Changes to a minibinder against RamA

The starting design is an 88-residue, four-helix minibinder set against a largely helical surface of the putative transcriptional activator RamA from Bacillota, possibly a single domain of it.

Target: MKGGGNMDIMKSFNLAIDYIEDNLTDELDEKEITRITGYSFPIFSRIFSIVSGYSLSEYIRLRKMTKAAIDLKNSDKRIIDIAIKYDYNSQDSFALAFKSFHKLTPG

Starting design: MSVLEFFLNFMGYFSPEELEALLEYRAKKAKSKRGEYRKEIAEILEEAANEPGGKEAIEAIEEFLKKLDSDEEFRKEFLKLYKKYKEQ

Modelled complex:
């Protein structure tokens, strides 16, 4: 961490988004978000929603689905193996989530 | 860091297609949420004032978002810059 004792808020929020990306499949540590940004988790979550247009949970779900799709395209792993990696209980749960993702991002 | 650079990095994990869809969704939603949006921003600004520079940063971010939501040409230019940014 650089910048002495007074980190730029924009830089700290960008660091928080990197932390979230690195921990998509883990339980998010709210204290770490506070340490990175200097704001309570509730305040960070509200700012996040304003900036991104998604709640933090919706963002994480979307990011997981995107990474799952990339893994599926770029590997010979079975669909069930990818579903387990991204915390889906079954191929059916994954397929339902994938259909929902397709409706939200038409492309 | 500039507010433009902030947004390029903050949105940096989306594909250009995902970001385009998000920005269009935001612009439509902003037209329908006027009163609630203003109240939420005011509450956040009061909380942000507790940290040095927080109020100014949030105001700058909000101003940028207003342009993204209301100005179609600004959105197109941002997406063009984003695509170039991603290619680096």

Binder helix 1 lies along target M10, F13, N14 and V51, and the following loop reaches target Y59 and R63. Helix 2 meets target Y54, helix 3 runs past target I50, R46 and Y39, and helix 4 covers target I9 and M10. All structures and binding changes here are computed, with none measured at the bench. Each design is made from the best so far, called the reference.

1. F7Y adds a hydroxyl to a helix 1 ring that rests on target V51. The design is predicted to bind more tightly and becomes the reference. Y7 only grazes target V51, while binder F14, E40 and A48 gain contacts with target R63, R46 and Y39, respectively. The benefit may come from a small shift in seating, since the local contacts do not explain it.

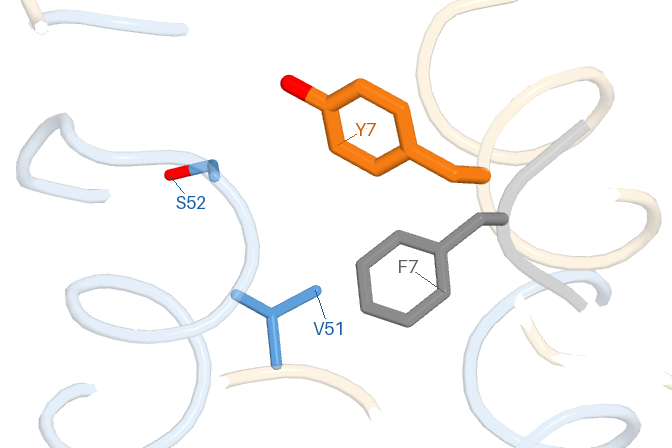
F7Y beside target V51 and S52, with the old side chain gray, the new one orange and target residues blue. Here and below, any dashes link polar atoms that lie close in one sampled model; the text goes by what most predictions agree on, which may be fewer bonds.

2. F6L replaces a helix 1 residue touching target M10, F13, N14 and V51, and P52G replaces a loop proline that brushes target G5 and I9. Predicted binding is greatly reduced. L6 keeps only M10, and G52 skims target K2 and Y39. Loss of the ring is the likelier cause, though this pair does not separate the changes.

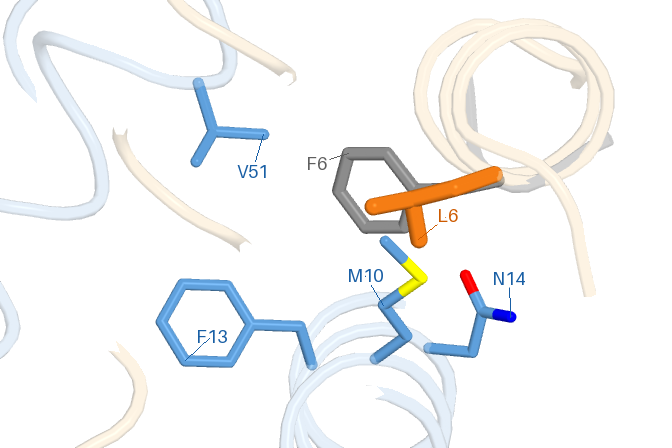
F6L with target M10, F13, N14 and V51.

3. A48R changes a helix 3 residue with a backbone hydrogen bond to target Y39, and E51L changes a loop residue lying against target G38 and Y39. The pair is predicted to be strongly deleterious. The binder cannot be placed reliably, so its new contacts are unknown. Arginine may crowd the space that alanine occupies, but either change could be responsible.

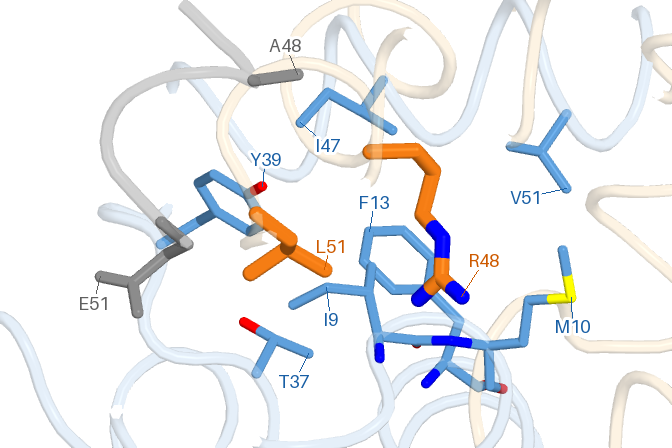
A48R and E51L overlaid on the reference pose, near target I9, T37, Y39 and I47.

4. F6L alone removes the ring that spans target M10, F13, N14 and V51. This design is predicted to bind far more weakly. L6 reaches only target M7 and M10, the backbone hydrogen bond to N14 disappears, and binder M1 and V3 leave M10. This change suffices to account for design 2, probably because leucine cannot fill the space of a broad, flat ring.

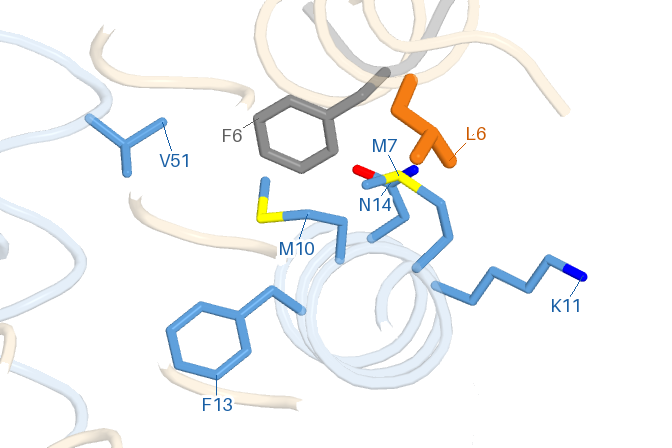
F6L among target M7, M10, F13, N14 and V51.

5. E24Q alters a helix 2 residue with no consistent partner on the target, and E47S shortens a helix 3 residue touching target I43. Predicted binding is essentially unchanged, and the reference stays. Q24 remains free and S47 still meets I43, suggesting that neither negative charge is needed.

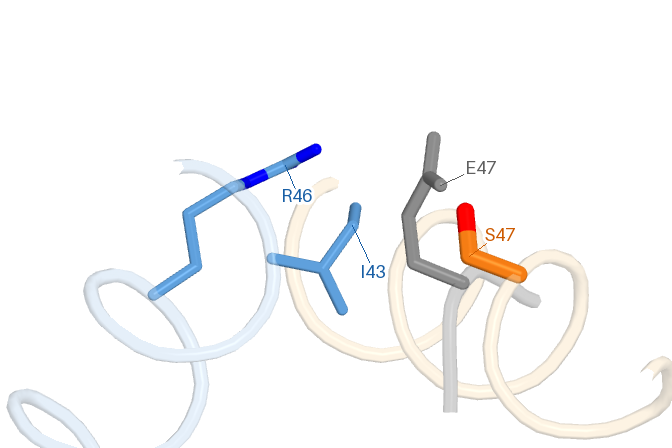
E47S beside target I43 and R46.

6. P52L replaces the loop proline that lightly contacts target G5 and I9. The change is predicted to be neutral and is not kept. L52 settles against target G38 and Y39, and the salt bridge to target R46 passes from binder E40 to E47. Gains and losses appear to cancel.

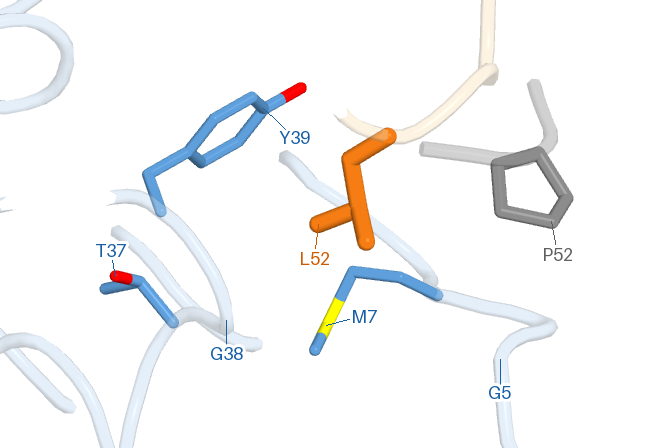
P52L near target G5, G38 and Y39, with the old binder overlaid on the new pose.

7. I41W enlarges a helix 3 residue on target I50, and E51V removes a loop charge next to target G38 and Y39. Together they are predicted to stabilize the complex, and both enter the reference. W41 stays on I50, while binder V51 keeps its predecessor's partners and adds target I9. Better nonpolar coverage at either site could explain the gain.

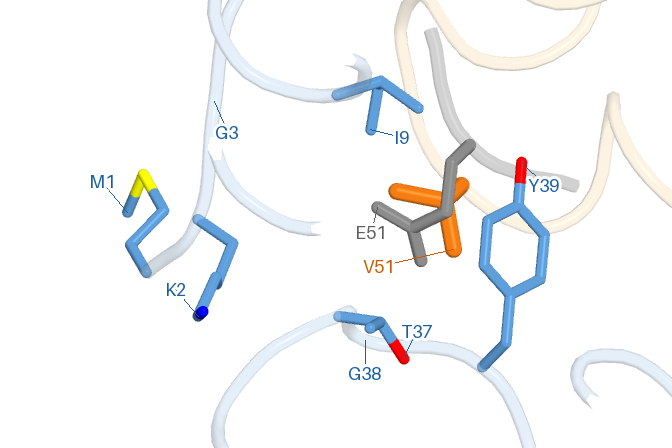
E51V with target I9, T37, G38 and Y39.

8. M11F puts a ring in place of a helix 1 methionine that leans on target S52. The change is computed to be unfavorable. F11 hardly reaches S52, and binder F14 loses target Y54. A flexible side chain may fit this spot better than a rigid ring.

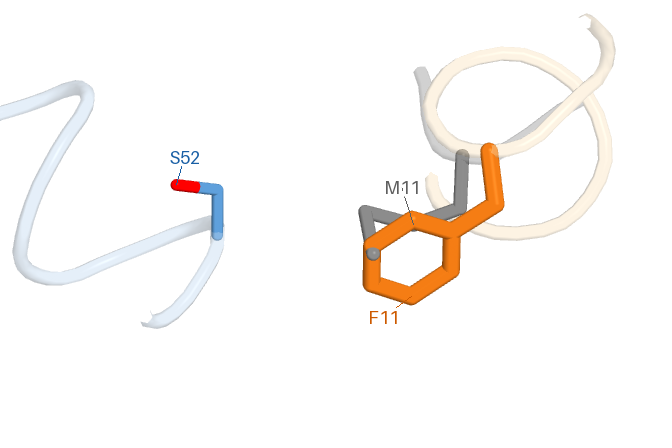
M11F next to target S52.

9. E40L makes a helix 3 residue on target I50 nonpolar. Predicted binding is about the same, so the reference keeps glutamate. L40 also rests on I50, a contact that apparently needs only the carbon portion of the side chain.

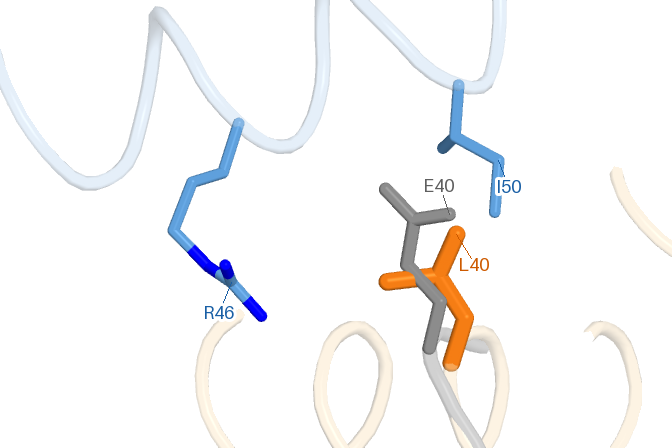
E40L beside target R46 and I50.

10. R26F replaces the helix 2 arginine that hydrogen bonds to the backbone of target I50. It is predicted to destabilize the complex severely, and no dependable binding arrangement emerges. A phenylalanine side chain cannot donate that hydrogen bond, which may help fix the binder's position.

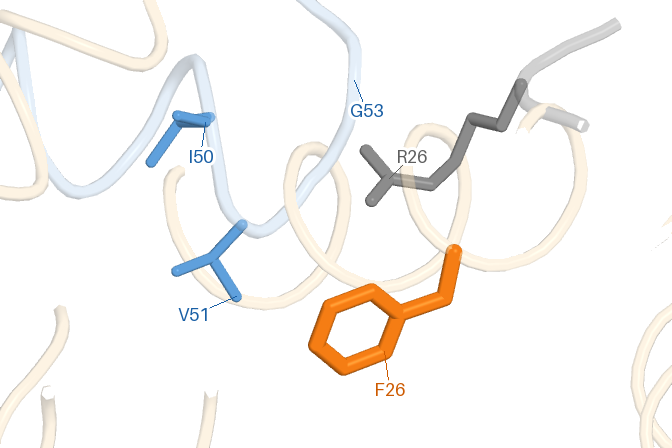
R26F overlaid on the reference pose, with target I50, V51 and G53.

11. L22M changes a helix 2 residue covering target G53 and Y54. It is predicted to be neutral and is not carried forward. M22 retains Y54, so either aliphatic chain seems adequate. Binder M11 loses target S52 and binder F14 loses target Y54, suggesting that those contacts alone do not explain design 8.

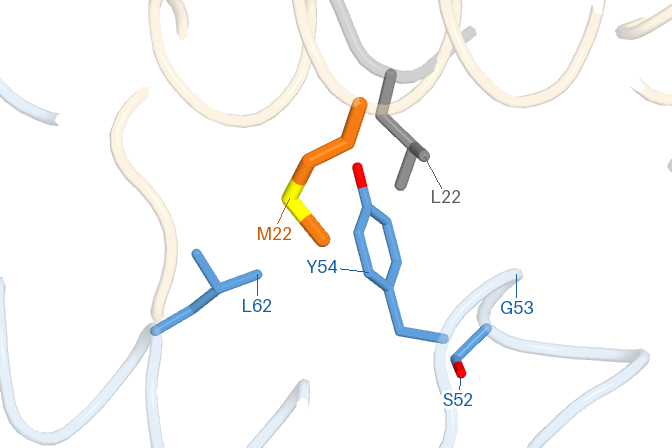
L22M with target S52, G53, Y54 and L62.

12. M11F, at the contact with target S52, is combined with F14L, in the loop against target Y54 and Y59. The design is predicted to bind more weakly. F11 only brushes target V51 and S52, and L14 moves to target L62. Because M11F is already computed to be unfavorable alone, the effect of F14L remains unclear.

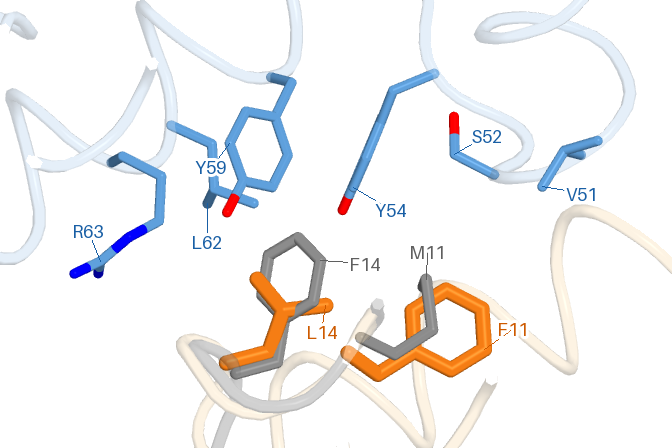
M11F and F14L near target S52, Y54, Y59 and L62.

13. W41F shrinks the helix 3 aromatic residue on target I50. Predicted binding is reduced. F41 still touches I50, so its contacts offer little explanation. The larger tryptophan ring may cover the site better, which fits a role for W41 in design 7 without settling the share of E51V.

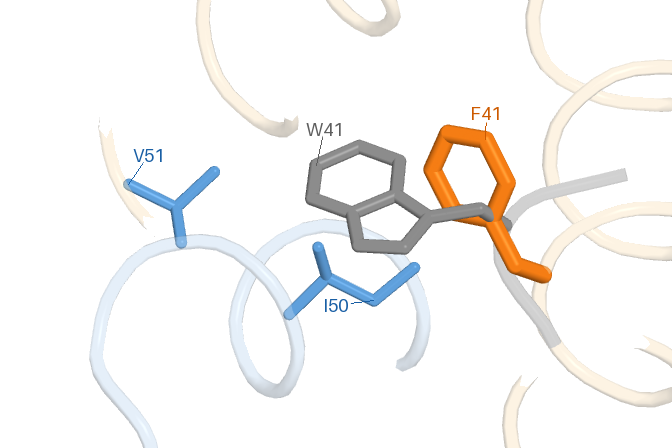
W41F beside target I50 and V51.

14. F6M replaces the ring on target M10, F13, N14 and V51. It comes with Y13V, at a loop tyrosine that touches target I17, E21 and R63 and hydrogen bonds to target D18. The pair is computed to be highly unfavorable. M6 holds only M10, and V13 only R63. The pattern at position 6 resembles F6L and may explain much of the loss, leaving the cost of Y13V unresolved.

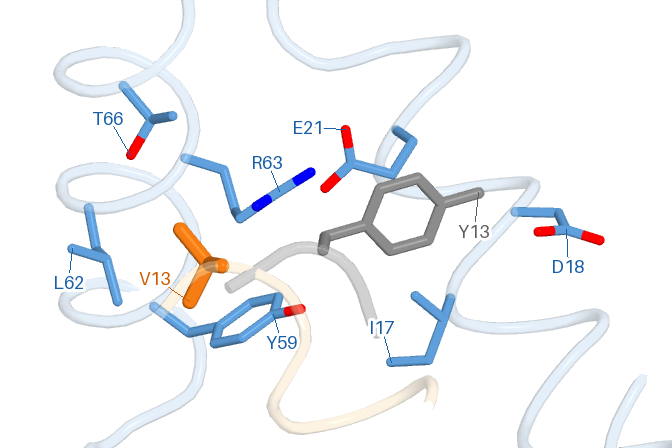
Y13V with target I17, D18, E21 and R63.

15. E17D shortens a helix 2 residue that just reaches target P106. Predicted binding is effectively unchanged, and the reference stands. D17 has no persistent target contact, so this edge position probably contributes little.

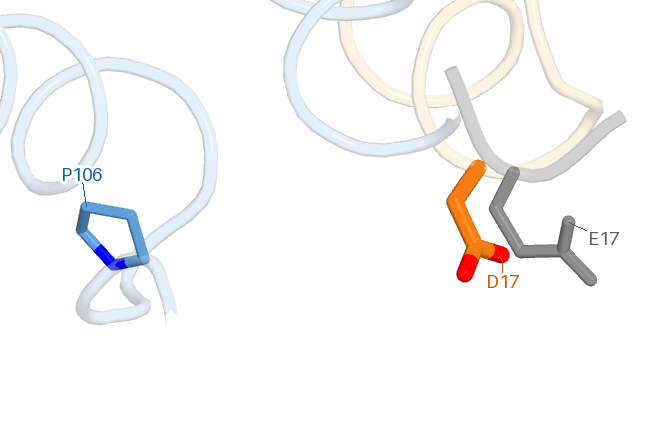
E17D near target P106.

16. I44W enlarges a helix 3 residue lying against target R46 and I50. The change is predicted to be deleterious. W44 keeps only R46, binder E43 loses its salt bridge to that arginine, and binder E40 leaves I50. The ring is probably too bulky to sit here without disturbing its neighbors.

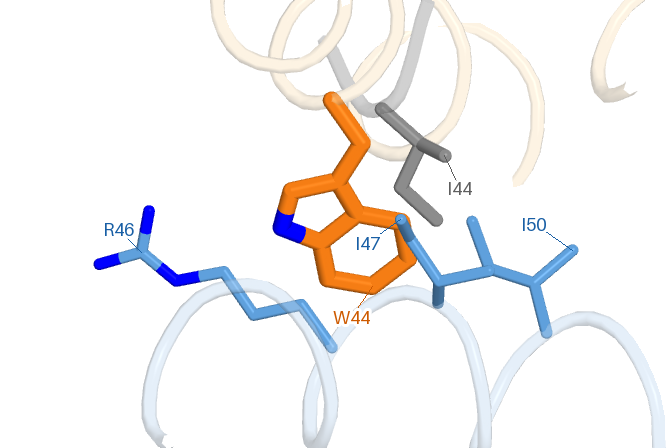
I44W among target R46, I47 and I50.

17. E40F places a ring at the helix 3 glutamate that touches target I50. It is predicted to be neutral and is not adopted. F40 meets target R46 and I50, while binder I44 loses I50. As with leucine, extra nonpolar surface seems to bring no net benefit here.

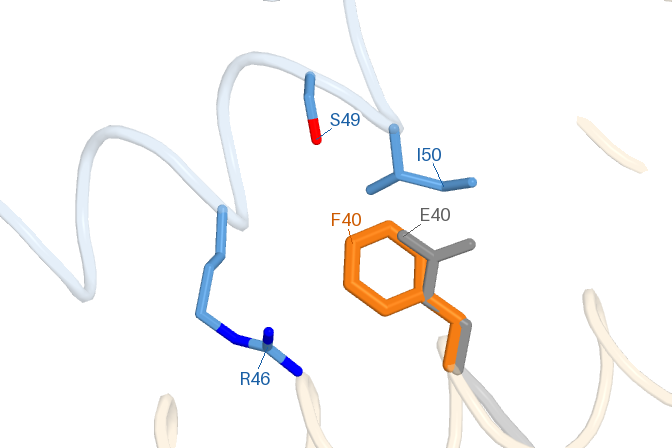
E40F with target R46, S49 and I50.

18. E17M removes the helix 2 charge at the fringe of target P106. Predicted binding stays about level, and the change is not kept. M17 makes only glancing contact with target L104, again suggesting a peripheral position.

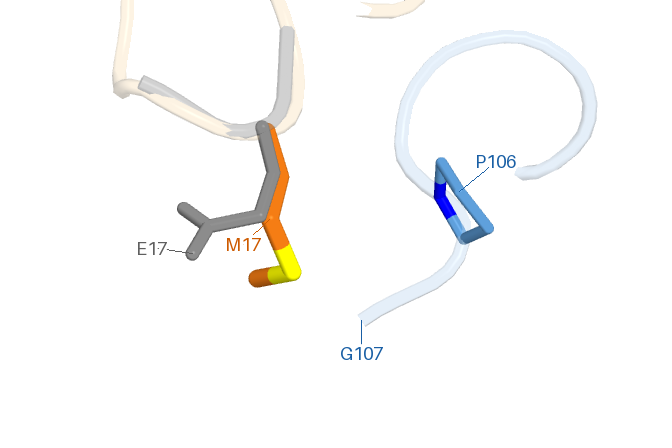
E17M near target P106 and G107.

The best design overall is design 7, which carries F7Y, I41W and E51V. It is predicted to bind more tightly than the starting design, and its interface is modelled with confidence.

Final design: MSVLEFYLNFMGYFSPEELEALLEYRAKKAKSKRGEYRKEWAEILEEAANVPGGKEAIEAIEEFLKKLDSDEEFRKEFLKLYKKYKEQ

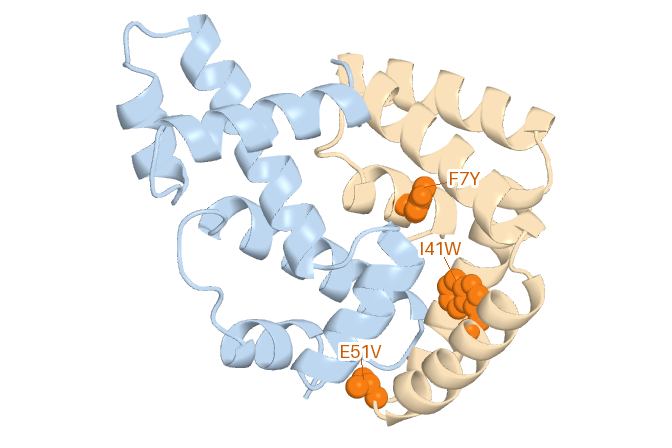
The final complex, with the target pale blue, the binder pale orange and the side chains from F7Y, I41W and E51V as orange spheres.

The predictions favor a binder that covers the nonpolar surface around target M10, F13, I50 and V51, with polar contacts alongside. The clearest preferences are for phenylalanine at binder position 6, spanning several target residues, and arginine at 26, donating a hydrogen bond to the target backbone. Tyrosine is favored over phenylalanine at 7, and tryptophan over phenylalanine at 41. Valine at binder position 51 is supported only in company with W41. Binder F10, Y13 and F14 extend the modelled aromatic surface, though none is changed alone.

Binder positions 17 and 40 tolerate varied side chains, and 22, 24, 47 and 52 each accept a substitution without predicted gain. The predictions argue against an aliphatic residue at 6, phenylalanine at 11 or 26, tryptophan at 44, and the pairing of A48R with E51L. Along helix 3, they favor a large ring at 41 with the more compact isoleucine at 44, both against target I50.